Nanobody replacements at a helix and strand site of a Segatella AAA family ATPase

A glutamate on a strand of the target, an AAA family ATPase from Segatella, offers a binder both a backbone to pair with and a charged side chain. Beside it lies a largely hydrophobic patch formed by helices. The binder is a nanobody of 123 residues. All structures and binding outcomes here are computer predictions, not measurements.

Target sequence, possibly a single domain: MDKDIDYYLGAFEKMKRALMRGVKAPHKPLLLLAILNLCQRGTIKDNHIVLSSVKSLRDVFAYAEIDQELYDLMVNRESAVILECKLRELV

Starting nanobody: EVQLVESGGGLVQPGGSLRLSCAASGFTFSILGMGWFRQAPGQEREFVALISRSGGSTDYSDSARGRFTISRDNAKNTVYLQMNSLKPEDTGVYFCAATLFIVTDESDLYDYWGQGTQVTVSS

A model of the two together, with the target as the first chain:
């Protein structure tokens, strides 16, 4: 099974999210938007995200590794726009 | 739907070893990132170990590093946690977790969870 942009759009939709007063909490889409913006700015430079390199993410996790395929989509301007639109719909 | 079933828990004395297994079904296992978490009564779930979908990247909590080893066998749809030099503070329910795109020490980012297996370390 290849992981393409459609896979990740579906995965974002399927994320487990707490309900707050009947509405899905925006914390996970907002985190992914922050990662996306940092990838676009060059602050996140590969798919391995460590605390020492990203101060704005320190309170969420000490270490994360996103799929390489997802990172590649997040640094590409055209696909990043598509991911951003999807994530903003989920906020 | 991903289904995860842990096994291998039990009662051991301090200094002993256990090997936990987590069998996965209902999805293509080789595309999933996996983690192990544990929970003592009255505590929040605590990160133990993570492994990338290929097995090429692993990481551990400070308490597990050097004592525990996470591994996976994608042909058997199984992830393992080898626990050596067990201490009473390792006591808790151990959970296997799976992610579609991000392995991390934050439990909230894992979407699929097993029911857990009890590990008790007592002298």
């Amino acid at each position: 099974m290849d992981k393409d942009i459609d896979y990740y759009l579906g995965a974002f939709e399927k994320m487990k999210r707490a309900l707050m007063r009947g509405v899905k909490a925006p914390h996970k889409p907002l985190l992914l938007l922050a990662i996306l913006n940092l990838c676009q700015r060059g602050t996140i430079k590969d798919n391995h995200i460590v605390l020492s390199s990203v101060k704005s993410l320190r309170d969420v996790f000490a270490y994360a590794e996103i799929d390489q395929e997802l990172y590649d989509l997040m640094v590409n301007r055209e696909s990043a726009v598509i991911l951003e639109c999807k994530l903003r719909e989920l906020v | 739907e991903v289904q995860l079933v842990e096994s291998g828990g039990g009662l051991v004395q301090p200094g002993g070893s256990l090997r936990l297994s987590c069998a996965a079904s209902g999805f293509t296992f080789s595309i999933l990132g996996m983690g192990w978490f544990r929970q003592a009564p009255g505590q929040e779930r605590e990160f133990v170990a993570l492994i990338s979908r290929s097995g090429g990247s692993t990481d551990y909590s400070d308490s597990a590093r050097g004592r525990f080893t996470i591994s996976r066998d994608n042909a058997k749809n199984t992830v393992y946690l080898q626990m050596n030099s067990l201490k009473p503070e390792d006591t808790g329910v151990y959970f296997c977790a799976a992610t579609l795109f991000i392995v991390t020490d934050e439990s909230d980012l894992y979407d699929y969870w097993g029911q857990g297996t009890q590990v008790t370390v007592s002298s």

The glutamate is target E65, and the helical patch includes target Y8, A11, F12, M15, L32 and L70. The nanobody's CDR3 loop spans both, while CDR1 meets the target's N-terminal end and CDR2 lies by the strand. Each trial makes several replacements in the best design so far, initially the starting nanobody, so the role of any single replacement can only be inferred.

Trial 1 makes F101W, V103F and T104F in CDR3. Binder F101 rests in the helical patch, V103 pairs with the backbone of target E65, and T104 hydrogen-bonds to the backbone of target Y63. The variant ranks far worse. It has no reliable pose, possibly because three enlarged side chains overcrowd a closely fitted loop.

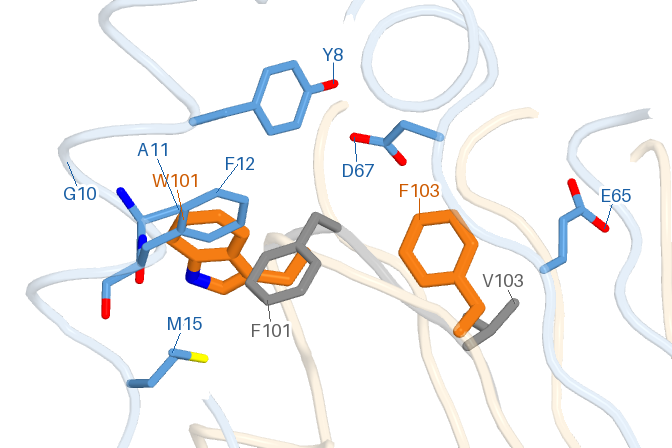
F101W and V103F near target F12, M15 and E65, with old side chains gray, new ones orange and target residues blue. Here and below, any dashes link polar atoms that lie close in one sampled model; some don't hold up in repeat predictions, and the text doesn't count them.

Trial 2 pairs S52R in CDR2 with I102L in CDR3. The serine only grazes target E65, and the isoleucine lies against target A64 and I66. The predicted effect is negative. The arginine forms a salt bridge with E65, and the leucine keeps only I66. Binder S57 loses its hydrogen bond to E65, suggesting that the new bridge displaces an existing interaction.

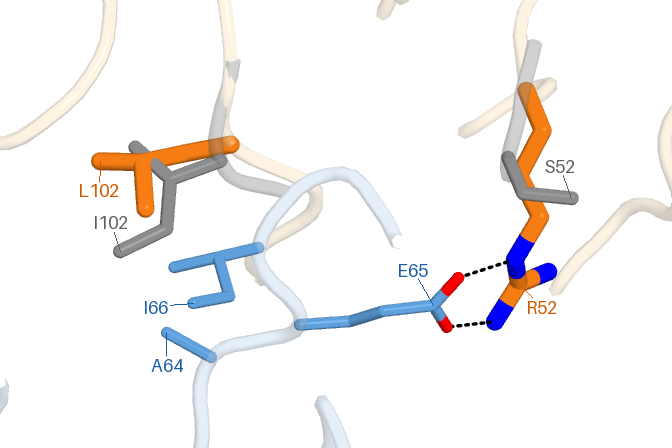
I102L and S52R with target A64, E65 and I66.

Trial 3 introduces L100Y and D108T in CDR3. The leucine touches target A11 and has backbone hydrogen bonds with target K3 and Y7, while the aspartate has one with target K28. The pair is predicted to be strongly deleterious. No dependable pose emerges; tyrosine may be too bulky beside the helix.

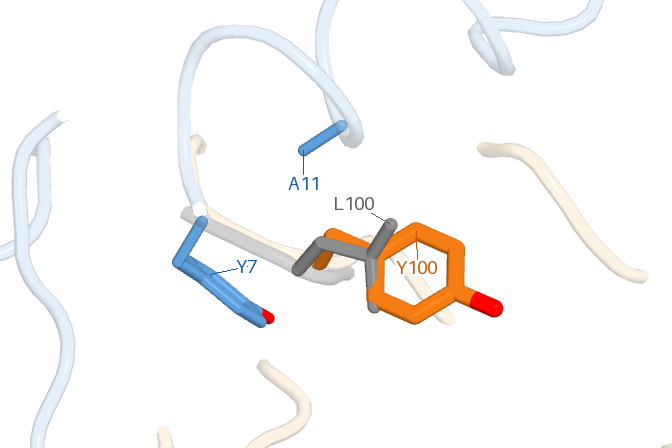
L100Y with target Y7 and A11.

Trial 4 combines R53Y and S57R in CDR2 with V103H. Binder R53 forms a salt bridge with target E69 but sits near the like-charged target K3; the serine and valine both bond to target E65. This design ranks worse. The tyrosine meets target D67, the new arginine lies against E65, and the histidine keeps the backbone pairing. The nanobody shifts and loses its bonds to K3, perhaps to accommodate larger residues along the strand.

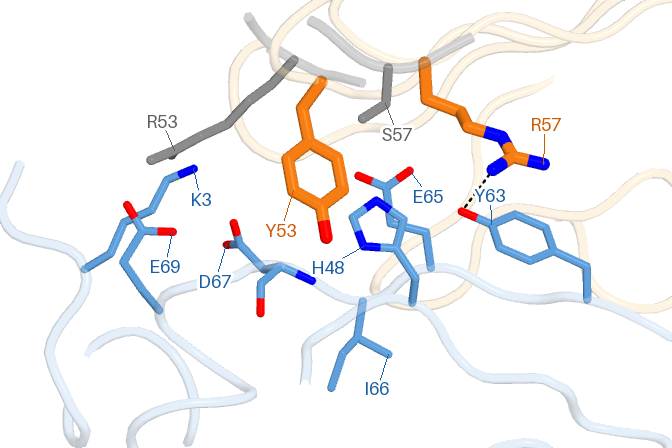
R53Y and S57R with target K3, E65, D67 and E69.

Trial 5 makes V103K and D105I. The valine lies along target E65, while the aspartate, also in CDR3, touches target F61 and A62 and bonds to the backbone of target A62 and Y63. The variant is predicted to bind much more weakly. Lysine gains a salt bridge to E65, but isoleucine finds no lasting partner, the pose moves, and binder S57 again loses E65. The added charge pair apparently cannot offset these losses.

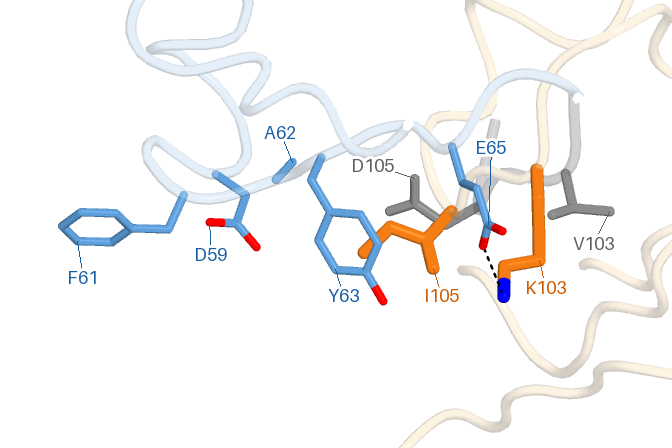
V103K and D105I with target F61, A62, Y63 and E65.

Trial 6 brings together R53D, V103Y and E106F. The arginine sits between target K3 and E69, the valine pairs with target E65, and the CDR3 glutamate skims target V60 and F61. The set is expected to hurt greatly. The nanobody cannot be placed with confidence, so contacts offer no explanation, though an aspartate near E69 could be repelled.

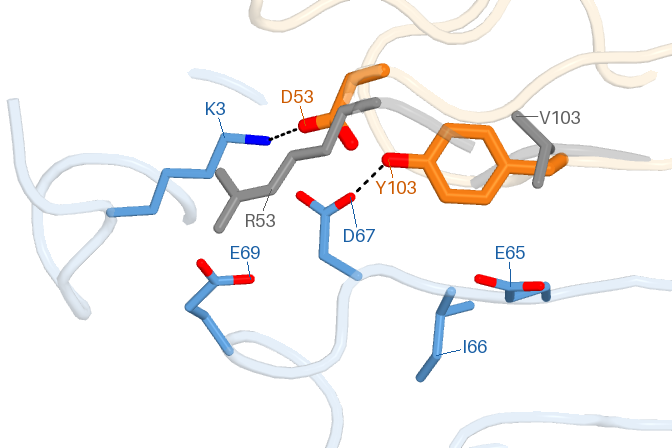
V103Y and R53D with target K3, E65 and E69.

Trial 7 tests F101V, D105M and E106I. The phenylalanine occupies the helical patch and pairs with the backbone of target D67, while the two acidic residues lie by the target loop around F61. The predicted effect is strongly negative. Valine retains target F12, M15 and L32 but loses Y8, A11, L70 and the D67 bond. Methionine touches target A62 without the former hydrogen bonds, and isoleucine reaches target L51 and A62. These peripheral contacts probably cannot compensate for an underfilled patch.

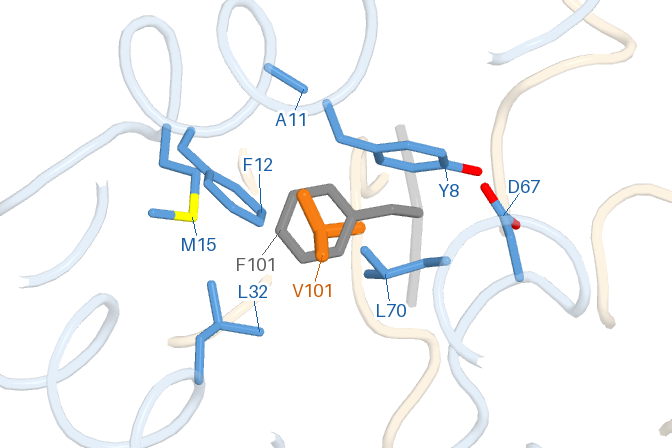
F101V with target Y8, F12, M15, L32 and L70.

Trial 8 makes F101Y and I102H, where the old side chains touch the helical patch and target A64 and I66, respectively. The design ranks far worse. Its pose is unresolved. Both replacements bring polar groups to hydrophobic surfaces, where burial without a hydrogen-bond partner would be costly.

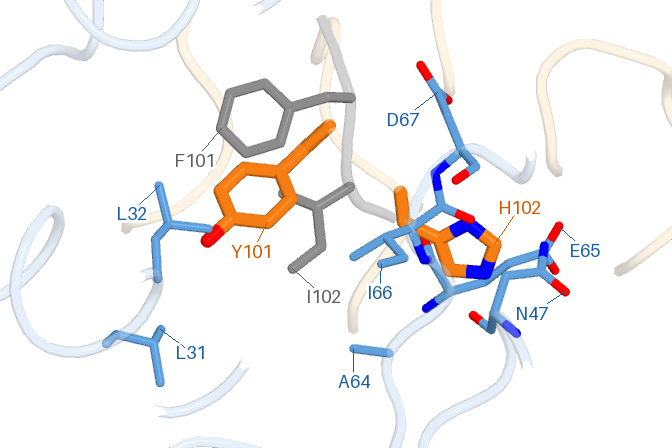
F101Y and I102H with target L32, A64 and I66.

In trial 9, F101L replaces the ring in the helical patch and V103A shortens the side chain lying on target E65. Binding is predicted to be much weaker. No trustworthy pose results. Both new residues are nonpolar, which suggests that shape matters here as well as hydrophobicity.

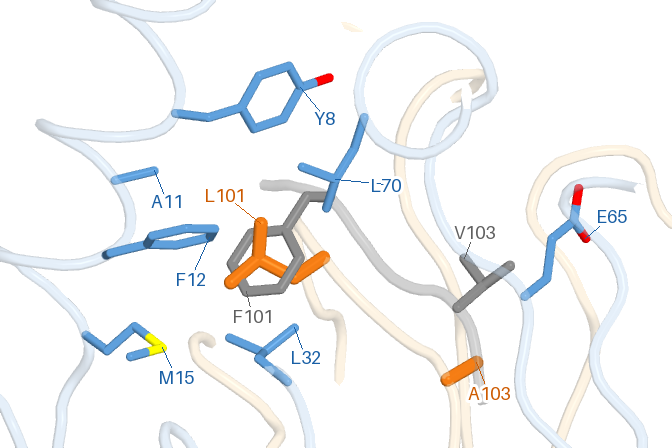
F101L and V103A with target F12, M15, L32 and E65.

Trial 10 combines I31D, F101V and D108L. Binder I31 in CDR1 touches target M1, K3 and Y7, the phenylalanine sits in the patch, and the aspartate has a backbone bond with target K28. The combination is predicted to be highly deleterious. The complex has no well-defined arrangement, plausibly because hydrophobic packing is reduced in two loops at once.

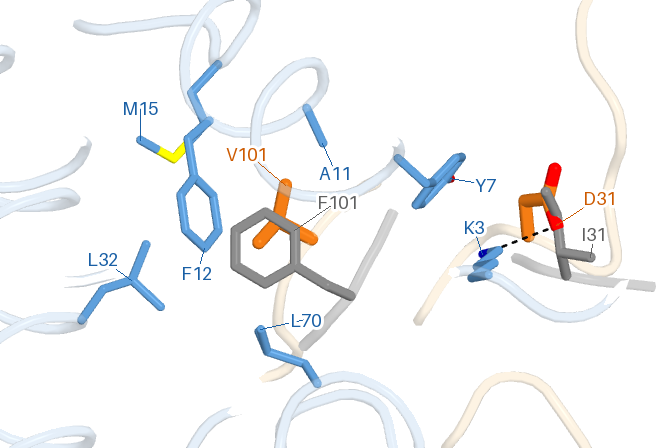
F101V and I31D with target K3, Y7, F12 and M15.

Trial 11 makes I31M, S57Y and D108Q, at residues that meet the target's N-terminal end, E65 and K28, respectively. It ranks worse. Methionine preserves the isoleucine's contacts, tyrosine lies against target H48 and E65 without the serine's hydrogen bond, and glutamine scarcely reaches K28. The lost polar bonds may outweigh new contacts from binder F47 and Y60 to target Y63.

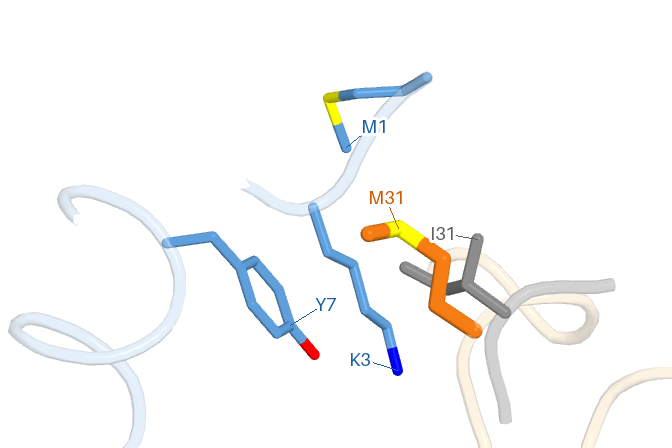
I31M with target M1, K3 and Y7.

Trial 12 introduces I31L, T104S and D105P. The isoleucine touches target M1, K3 and Y7, while the threonine and aspartate both bond to the backbone of target Y63 and touch neighbouring residues. The variant is predicted to bind more tightly, and all three replacements are carried forward. Leucine keeps only Y7, and serine preserves the Y63 backbone bond. Proline rests against Y63, which also gains a hydrogen bond from binder D59. Proline restricts the backbone and may steady CDR3 in a suitable shape, although its share of the gain is unknown.

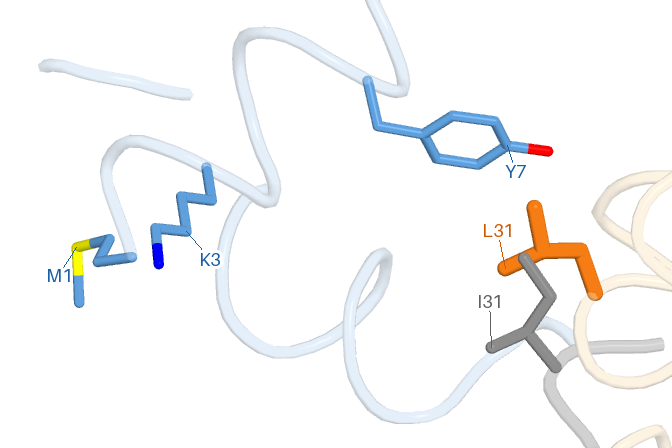
I31L with target M1, K3 and Y7.

Trial 13 applies L50I and F101V to this new best design so far. Binder L50 in CDR2 brushes target Y63, and the phenylalanine still occupies the patch. The predicted effect is large and negative. No reliable pose is found. The smaller residue at binder position 101 is the likelier cause, given trials 7 and 10.

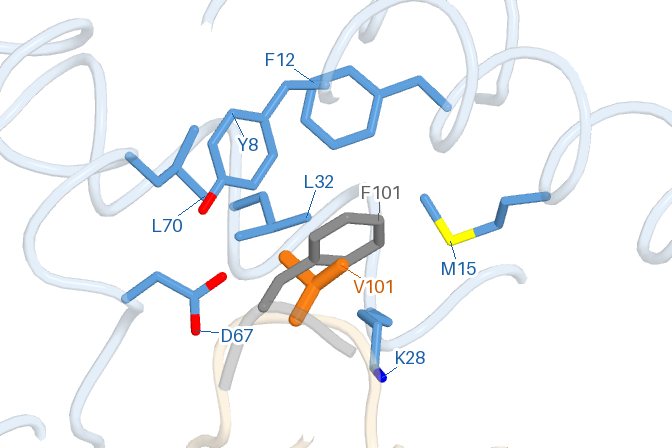
F101V with target Y8, F12, M15 and L32.

Trial 14 makes R53P, F101Y and I102L. The arginine now bonds to target Y8 and forms salt bridges with target D67 and E69. The phenylalanine lies in the patch, and the isoleucine touches target L31, L32, A64 and I66. The design ranks far worse. In a shifted pose, proline meets target E65 and leucine meets target K28, L31 and A64. Tyrosine leaves target Y8, A11, F12 and M15 and takes over the E65 backbone pairing from binder V103. The loop seems to slip out of register, perhaps because the patch disfavors a hydroxyl.

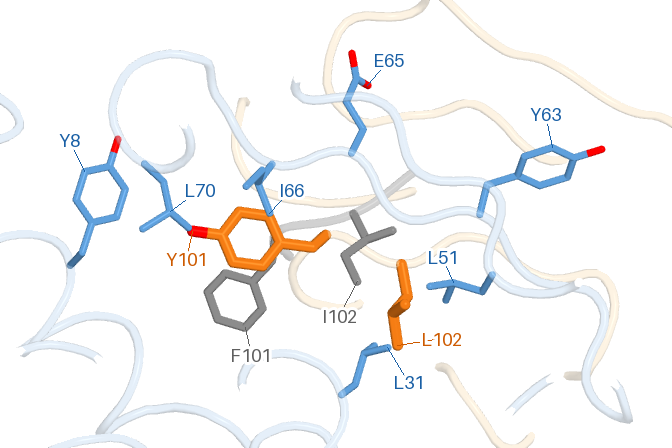
F101Y and I102L with target L31, E65, I66 and L70.

Trial 15 pairs R53S with I102L, replacing the same arginine by target D67 and E69 and the same isoleucine between target helix and strand. The pair is predicted to be beneficial, and both replacements are kept. Serine hydrogen-bonds to target K3, leucine touches target I66, and binder F27 gains contact with target K14. A small neutral residue may suit the vicinity of K3 better than arginine, even at the cost of salt bridges. I102L also appears in two lower-ranking variants, so its own effect remains unclear.

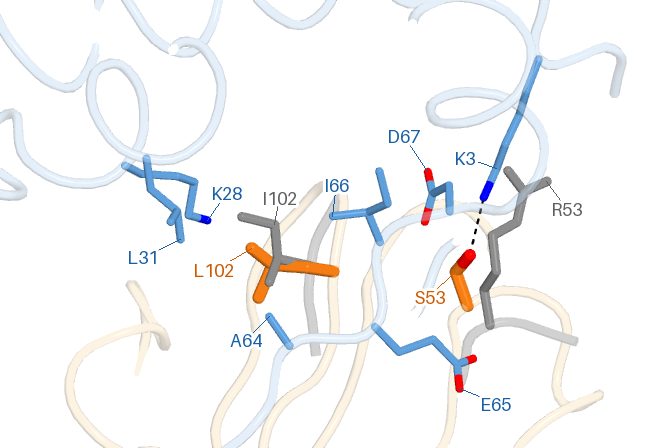
I102L and R53S with target K3, I66 and D67.

Trial 16 makes L31I and D111R in the updated design. Binder L31 touches target Y7, and binder D111 in CDR3 forms a salt bridge with target K28. Much weaker binding is predicted. The variant has no dependable pose. Since isoleucine at binder position 31 is compatible with the starting pose, charge reversal beside K28 is the more plausible cause.

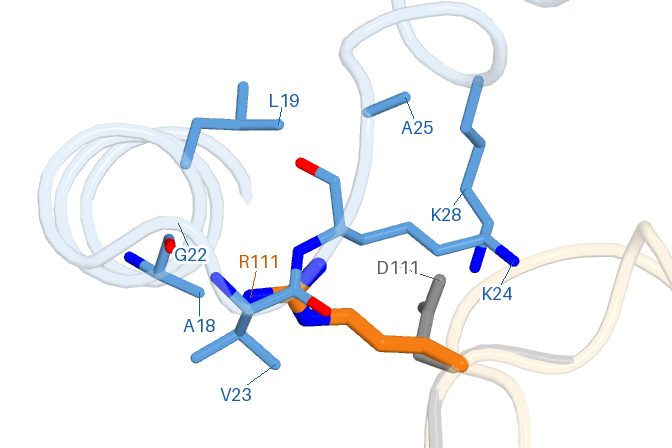
D111R with target V23, K24 and K28.

Trial 17 combines L100G, V103L and L109D in CDR3. Binder L100 and V103 have backbone bonds with target K28 and E65, respectively, and binder L109 lies against target L31. The replacements are expected to hurt substantially. The pose shifts: glycine bonds to target Y7 instead, the new leucine keeps the E65 pairing, and aspartate loses target L31 and hardly reaches K28. A more flexible loop and a lost hydrophobic contact may both contribute.

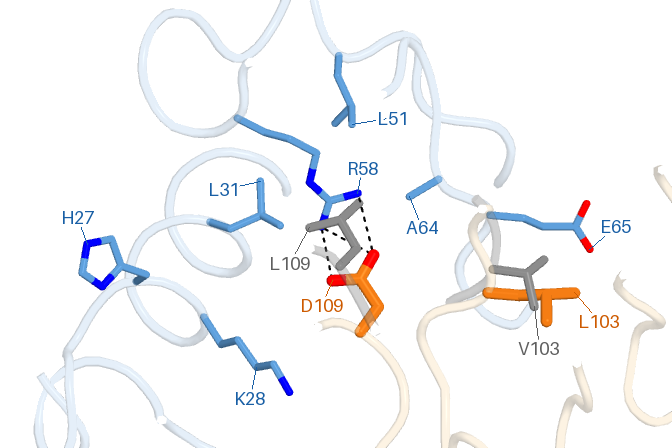
L109D and V103L with target K28, L31 and E65.

The best design overall comes from trial 15 and carries I31L, R53S, I102L, T104S and D105P. It ranks better than the starting nanobody, and its interface is predicted with moderate confidence.

Final sequence: EVQLVESGGGLVQPGGSLRLSCAASGFTFSLLGMGWFRQAPGQEREFVALISSSGGSTDYSDSARGRFTISRDNAKNTVYLQMNSLKPEDTGVYFCAATLFLVSPESDLYDYWGQGTQVTVSS

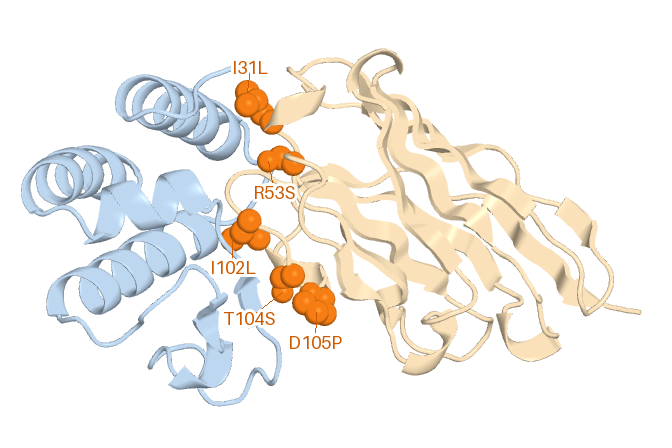
The final complex, with the target pale blue, the binder pale orange and side chains that differ from the start as orange spheres.

The predictions favor a binder whose CDR3 fills the target's helical patch while pairing with its strand. Phenylalanine at binder position 101 appears central: every variant with tryptophan, tyrosine, leucine or valine there ranks far worse, though always alongside other replacements. Along the strand, the favored binder residues are an aliphatic side chain at 102 against target I66, valine at 103 paired with target E65, a small hydroxyl residue at 104 bonded to the backbone of target Y63, and proline at 105 against that tyrosine.

Around this core, the predictions favor leucines at binder positions 31 and 109 against target Y7 and L31, serines at 53 and 57 bonded to target K3 and E65, and aspartate at 111 facing target K28. They disfavor designs that add bulk at binder position 103, put a positive charge beside target K28, or bring polar groups to the hydrophobic contacts. They also disfavor the designs that reach for target E65 with arginine or lysine, each of which gives up the hydrogen bond that binder S57 already makes there.